A binder for this site on the IrrE N-terminal-like domain-containing protein from Planctomycetota faces a mixed chemical problem. Arginines and carboxylates, which are costly to strip of water, lie among nonpolar side chains and the exposed backbone of a strand. All structures and binding effects described here are model predictions, and experiments might show otherwise.

The target sequence is MLLEIPPEQIQTTIEQCARELLAEAGIEQPPVDAIELARRLGLTVAQDGPSEVRARFVRLSPHSAGTILLADEVRSERRQWAVAHEIGEFATRRVFAELGVPLVDIQLSAREQMANQLAGALLLPGNWFQANGDQVDWDLLDLKSRFDTASHELIARRMLQMSPAVIISLFDQGKLIWRRSNLMHRPRPLTDAEHKAWQVTHQQCQASRLDQNELPEGLSDIRCWPVHEANWSREIMRTELEEWQ

The starting design, a helical minibinder of 71 residues, is SMLDELRDFLGDDAFDRFMAFLDSFEGALEEVIEEAEKSDDLEDFLSFVSDFLWDNQGEEAMYDTFGSSNR

Folding the sequences together gives this model.
């Protein structure tokens, strides 16, 4: 069962499967276009027309690899995620086989969660994301430009699967809606320093970064980026933790 | 109530979509109501809602609920 497998082994297997799929498709550098990836893997991508379901996978023949039916979607990152998720569903068997999990032991919820993790690893391959993150000092906007088929939120959440130790905070409409760390099980509430950085970004619609002398003990960096739209104010904050806390 | 505060934050349309989404999972509505009854801080409750959405439908659910449509 998945409960008996170490989480690190599951993650490593997901990353390897995503690398294999990209290599099979001949995709050697970011950004990853999930629609092109699907086609290179032998999947058909077709319009479903106006549909409430953004994407679904169908097998029109027992001898075909399958078809991804896409509903109309104006936002390219949402379209990319929908296709990547369906590729992930297609590939979950490969991951479970590598983990030695019999098909009969696989629950539907575990397949959906696996498909989501595969989709993230296809759009933001771990080796490429780590290397590019280090190169751009984890600047969210620079990462977005390099991985432009992924949303800002996906990029920020993916940082939790990389080094170094961080806290990622999302703000919508002036409220903290999500705050998680890849080191701490339950990150502490926002510090005054973090609140200051967020207020600058929220009020001025500009990226902010605290000076070293403004950082509280235990924190090595605080940066906030605006992802504002006309009717929705989102900010994303990355707080870097000192190791050995 | 915390659910009333969530509705005020999301707006009626997004809140109704969120509640309909919860009805599509066995036990999800009950779990969210139980968490709402325990919560006395909207931001803590929003964090729970965000995790729930991400864990079940990932980026698509977040877009549909929070109205965030970043690129």

At the start, the binder's fourth helix lies against the target strand around I177, its fifth helix reaches target R54, R78 and W81, and its tail runs past target E229 and R234.

Round 1 mutates S to A at position 68 in the tail, and computed binding is essentially unchanged. A hydrogen bond to target R234 gives way to packing against target W232, apparently an even trade. The starting design remains the running best.

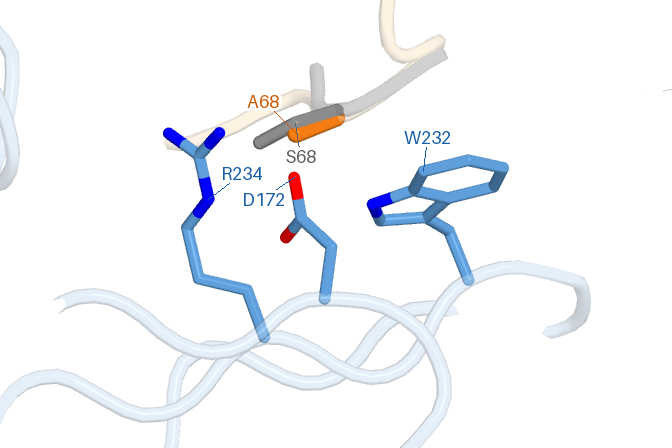
S to A at position 68, with the old side chain gray, the new one orange, and target D172, W232 and R234 blue. These views use one predicted model apiece and draw its polar contacts as dashes; the text follows the consensus of the predictions, so the two can differ.

Round 2 combines G to E at position 58, F to E at position 66 and N to D at position 70, and computed binding goes down sharply. Originally, G58 grazes target W81 and N116, F66 rests on target I177, and N70 contacts target V227 and E229. The variant cannot be placed reliably, so its contacts offer no explanation.

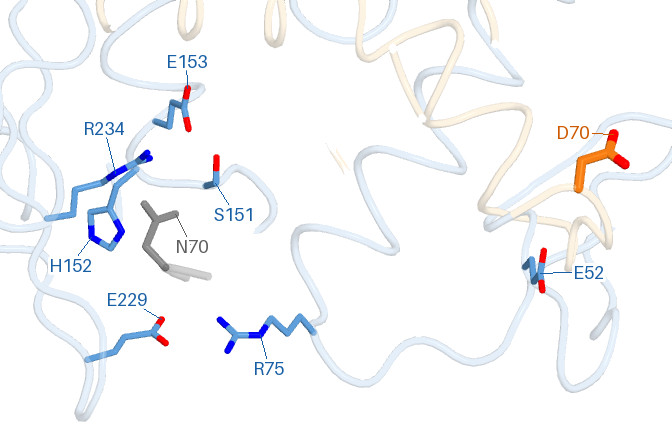
N to D at position 70, overlaid on the earlier pose, with target R75, E153, E229 and R234.

In round 3, E to L at position 59, S to D at position 68 and N to S at position 70 are together predicted to weaken binding. Leucine cannot reproduce the hydrogen bond from E59 to target S151, which may contribute, but the new pose is uncertain and the mutations cannot be separated.

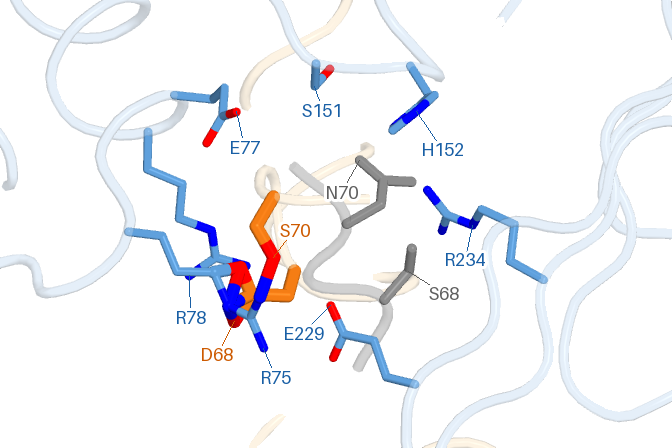
N to S at position 70 and S to D at position 68, with target R75, R78, E229 and R234.

Round 4 tries F to Y at position 66, which lowers computed binding. Tyrosine adds only a hydroxyl to the ring that lies on target I177. No dependable pose emerges, but the spot may have little tolerance for extra length or polarity.

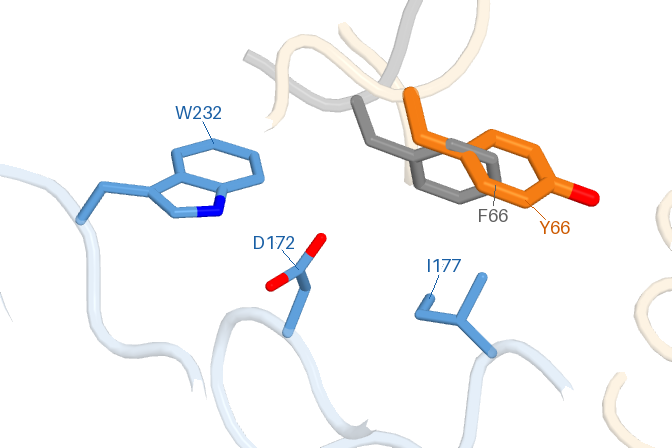
F to Y at position 66, with target D172, I177 and W232.

Round 5 brings F to L at position 9, D to E at position 64 and F to E at position 66, and computed binding falls. Beforehand, both phenylalanines touch target I177, and D64 forms salt bridges with target R54 and R78. Lost aromatic packing is a plausible cause, although the variant's placement is unresolved.

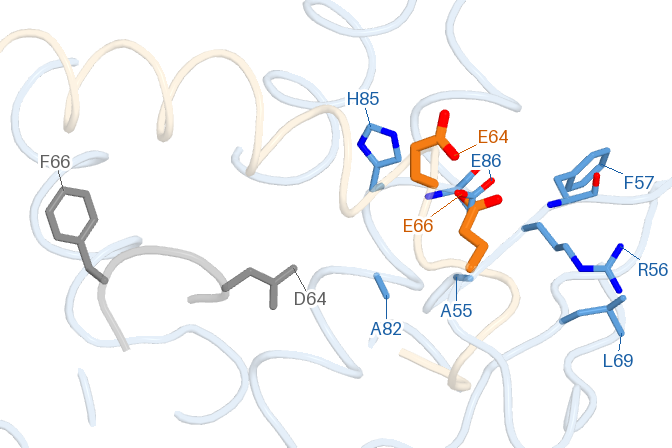
F to E at position 66 and D to E at position 64, overlaid on the earlier pose, with target R56, F57, H85 and E86.

M to N at position 62, in round 6, is predicted to weaken binding. This fifth-helix methionine lies against target E153, and the shorter, polar asparagine may fail to fill that space. Its own contacts cannot be assigned with confidence.

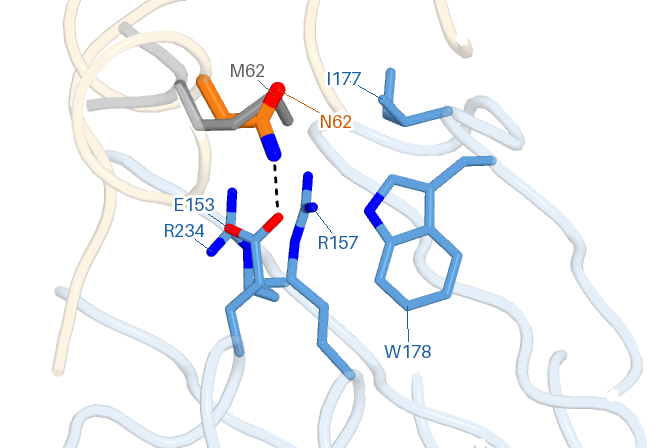
M to N at position 62, with target E153, R157, I177 and W178.

Round 7 combines S to Q at position 47, E to D at position 60 and S to P at position 68, and computed binding goes up substantially. Q47 keeps the backbone hydrogen bond to target I177, while also reaching target W178 and bonding to the backbone of target R179. D60 retains the salt bridge to target R54, adds another to R78 and touches W81. P68 exchanges the hydrogen bond to target R234 for packing against E229 and W232, and may stiffen the tail. Any of these could account for the gain, and all three pass into the new running best.

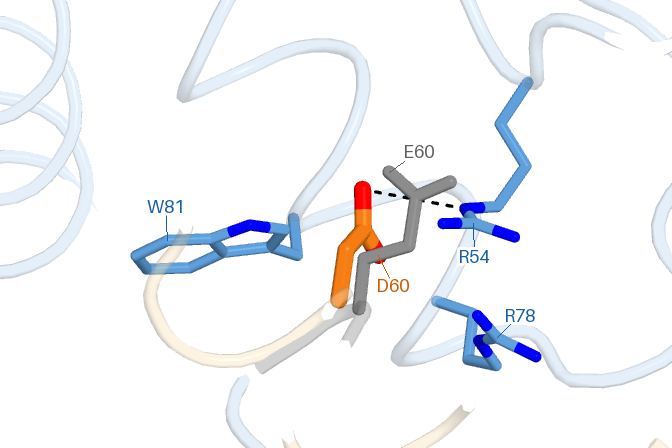
E to D at position 60, with target R54, R78 and W81.

Round 8 introduces Q to Y at position 57, at the end of the fourth helix, and is predicted to strengthen binding. Glutamine only skims target W81, E112 and N116, and tyrosine merely brushes N116, so the contacts do not explain the gain. Y57 joins the running best.

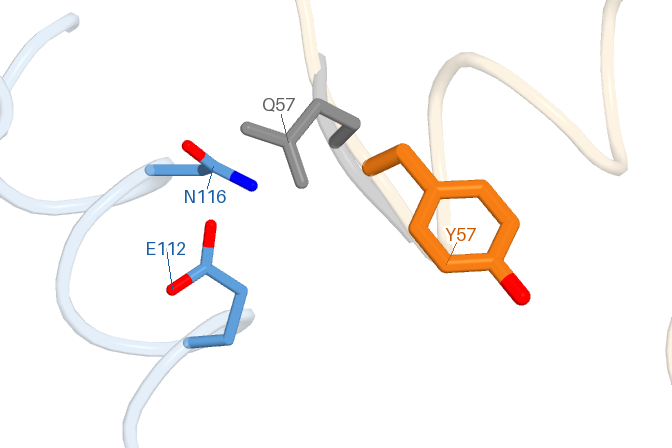
Q to Y at position 57, with target E112 and N116.

With E to D at position 43, in round 9, computed binding holds about level. Glutamate touches target L176 and hydrogen-bonds to its backbone, whereas the shorter aspartate pairs with target K175. One interaction seems to compensate for the other, and the mutation is not kept.

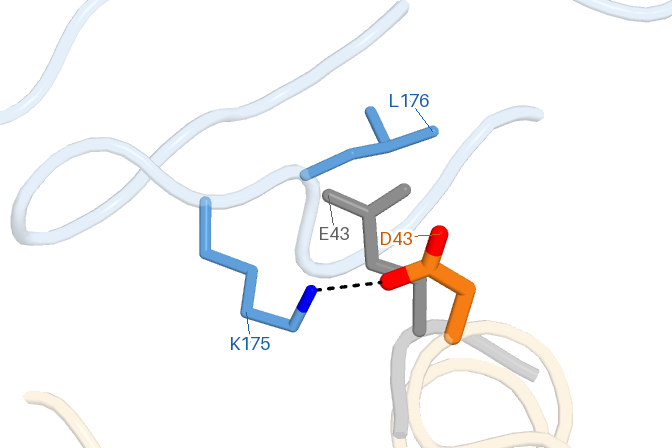
E to D at position 43, with target K175 and L176.

Round 10, Y to R at position 63, makes little difference to computed binding. Tyrosine lies against target R75 and R78 and hydrogen-bonds to R75. Arginine gains a salt bridge to target E77 but brings positive charge near those arginines, while binder D60 loses its bridge to target R54. These effects may cancel, and Y63 stays.

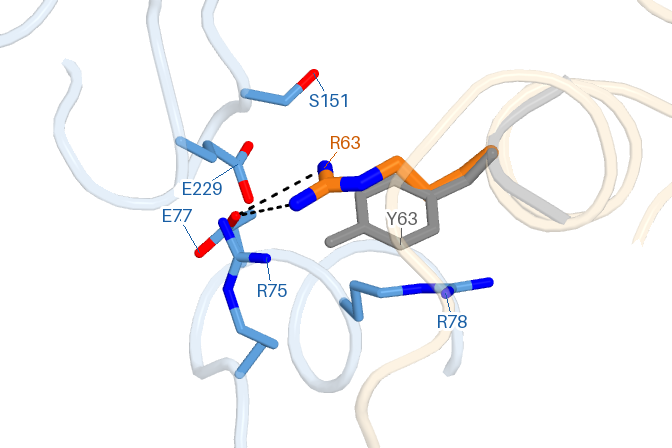
Y to R at position 63, with target R75, E77 and R78.

Round 11 joins E to I at position 59, Y to E at position 63 and P to D at position 68, and computed binding drops steeply. I59 still touches target W81 but loses the bond to S151, and E63 sits near the like charge of target E153. D68 forms salt bridges with target R75 and R78, yet binder D60 loses R78 and binder E43 leaves target L176. The new ion pairs seem to come at the expense of established contacts.

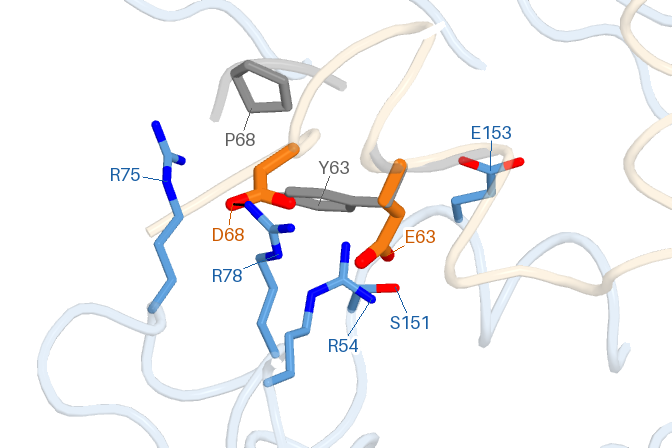
P to D at position 68 and Y to E at position 63, with the old binder overlaid on the new pose beside target R75, R78 and E153.

Round 12 mutates D to N at position 64, leaving computed binding much as it was. Salt bridges to target R54 and R78 become a hydrogen bond to R78, suggesting that a neutral polar group suffices here. The running best keeps D64.

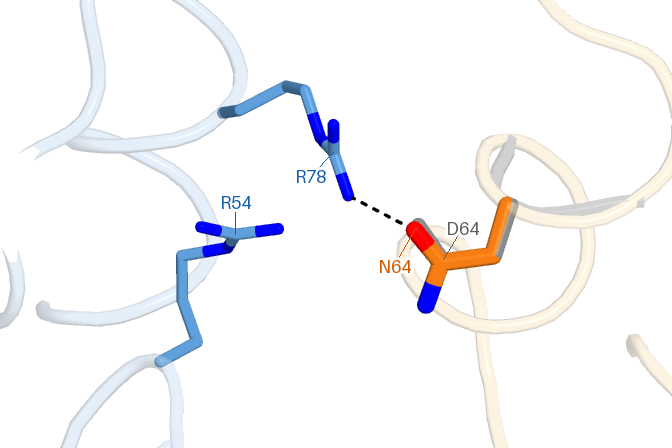
D to N at position 64, with target R54 and R78.

In round 13, E to Q at position 43, E to F at position 59 and F to E at position 66 are predicted to weaken binding greatly. The original residues engage target L176, S151 and I177, respectively. With no trustworthy pose for the variant, the loss cannot be traced to any one of them.

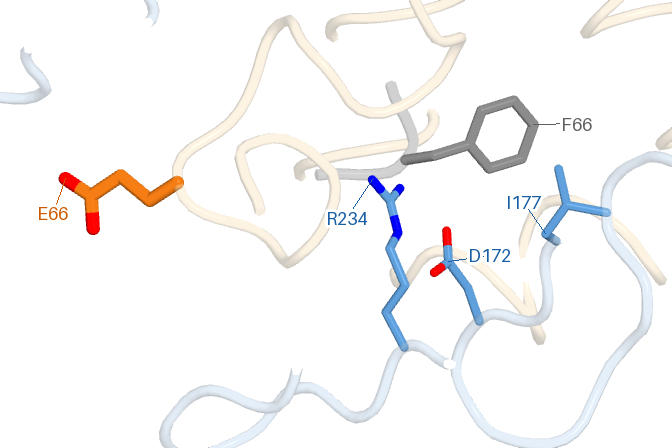
F to E at position 66, overlaid on the earlier pose, with target D172, I177 and R234.

Round 14 makes the single mutation E to Y at position 59, and computed binding goes down markedly. Tyrosine contacts target W81 and L154 but lacks the glutamate's hydrogen bond to target S151. The binder shifts, separating its F9 from target I177 and its E43 from target L176. Added packing apparently cannot replace the polar anchor.

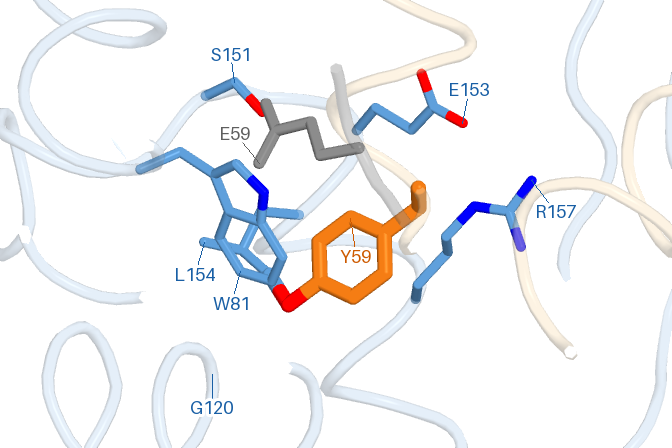
E to Y at position 59, with target W81, S151 and L154.

Round 15 combines L to Y at position 46, D to H at position 51 and R to D at position 71, with a large fall in computed binding. Y46 still meets target I177, and D71 loses a marginal contact with target E73. H51 gives up the salt bridge to target R180, packing there instead and bonding to the backbone of target R179. Binder Q47 meanwhile loses its hydrogen bonds to the strand, so disruption there is a possible cause.

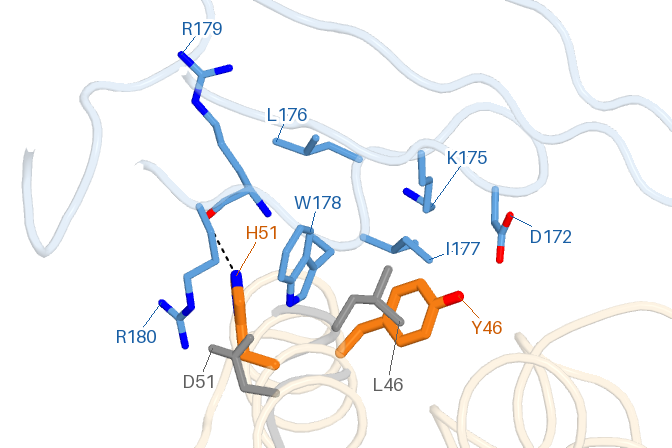
L to Y at position 46 and D to H at position 51, with target I177, W178, R179 and R180.

F to V at position 66, in round 16, is predicted to weaken binding severely. Phenylalanine covers target I177 and bonds through its backbone to target W232, whereas valine only rests against W232. The binder moves and loses hydrogen bonds from its E43, S50 and E59, suggesting that the ring helps seat both helices.

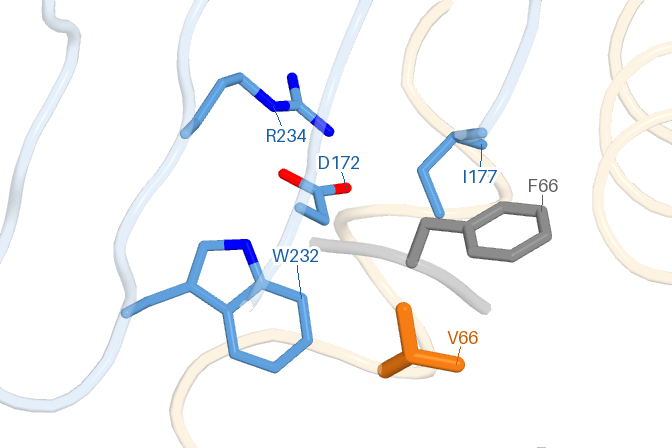
F to V at position 66, with target I177, W232 and R234.

Round 17 mutates R to Y at position 71, and computed binding scarcely moves. A faint contact with target E73 is replaced by packing against target Q173 and W232, which may be worth little at a flexible chain end. The mutation is not adopted.

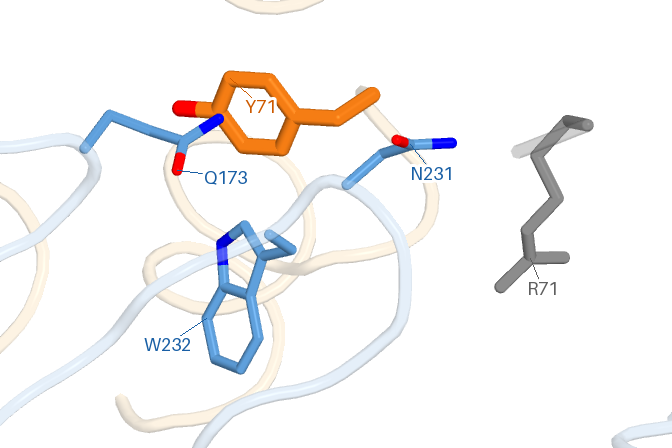
R to Y at position 71, with the old binder overlaid on the new pose beside target Q173, N231 and W232.

The best design overall comes from round 8, carries Q47, Y57, D60 and P68, and is predicted to bind far more strongly than the start. Its sequence is SMLDELRDFLGDDAFDRFMAFLDSFEGALEEVIEEAEKSDDLEDFLQFVSDFLWDNYGEDAMYDTFGPSNR

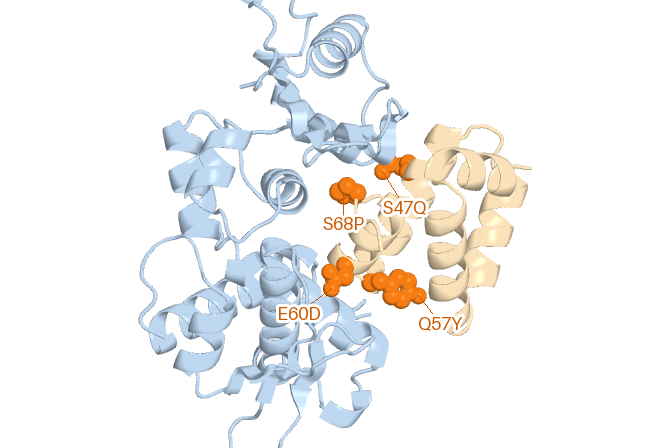
The final complex, with the target pale blue, the binder pale orange and side chains that differ from the start as orange spheres.

The predictions favor a binder that surrounds target I177 with nonpolar side chains, here F9, L46 and F66, while its Q47 and S50 hydrogen-bond to the strand's backbone and its D51 pairs with target R180. Binder W54 covers target L154 and R157. In the fifth helix, they favor glutamate at position 59 for target S151, methionine over asparagine at 62, and a carboxylate at 60 facing target R54 and R78. Q47, D60 and P68 are supported only as a set, and tyrosine at 57 helps for reasons unknown.

Binder positions 43, 63, 64 and 71 each tolerate an alternative without predicted gain. The changes to avoid are shrinking F66 or making it polar, replacing E59 with a hydrophobic or aromatic residue, and adding contacts that displace the binder from the target strand.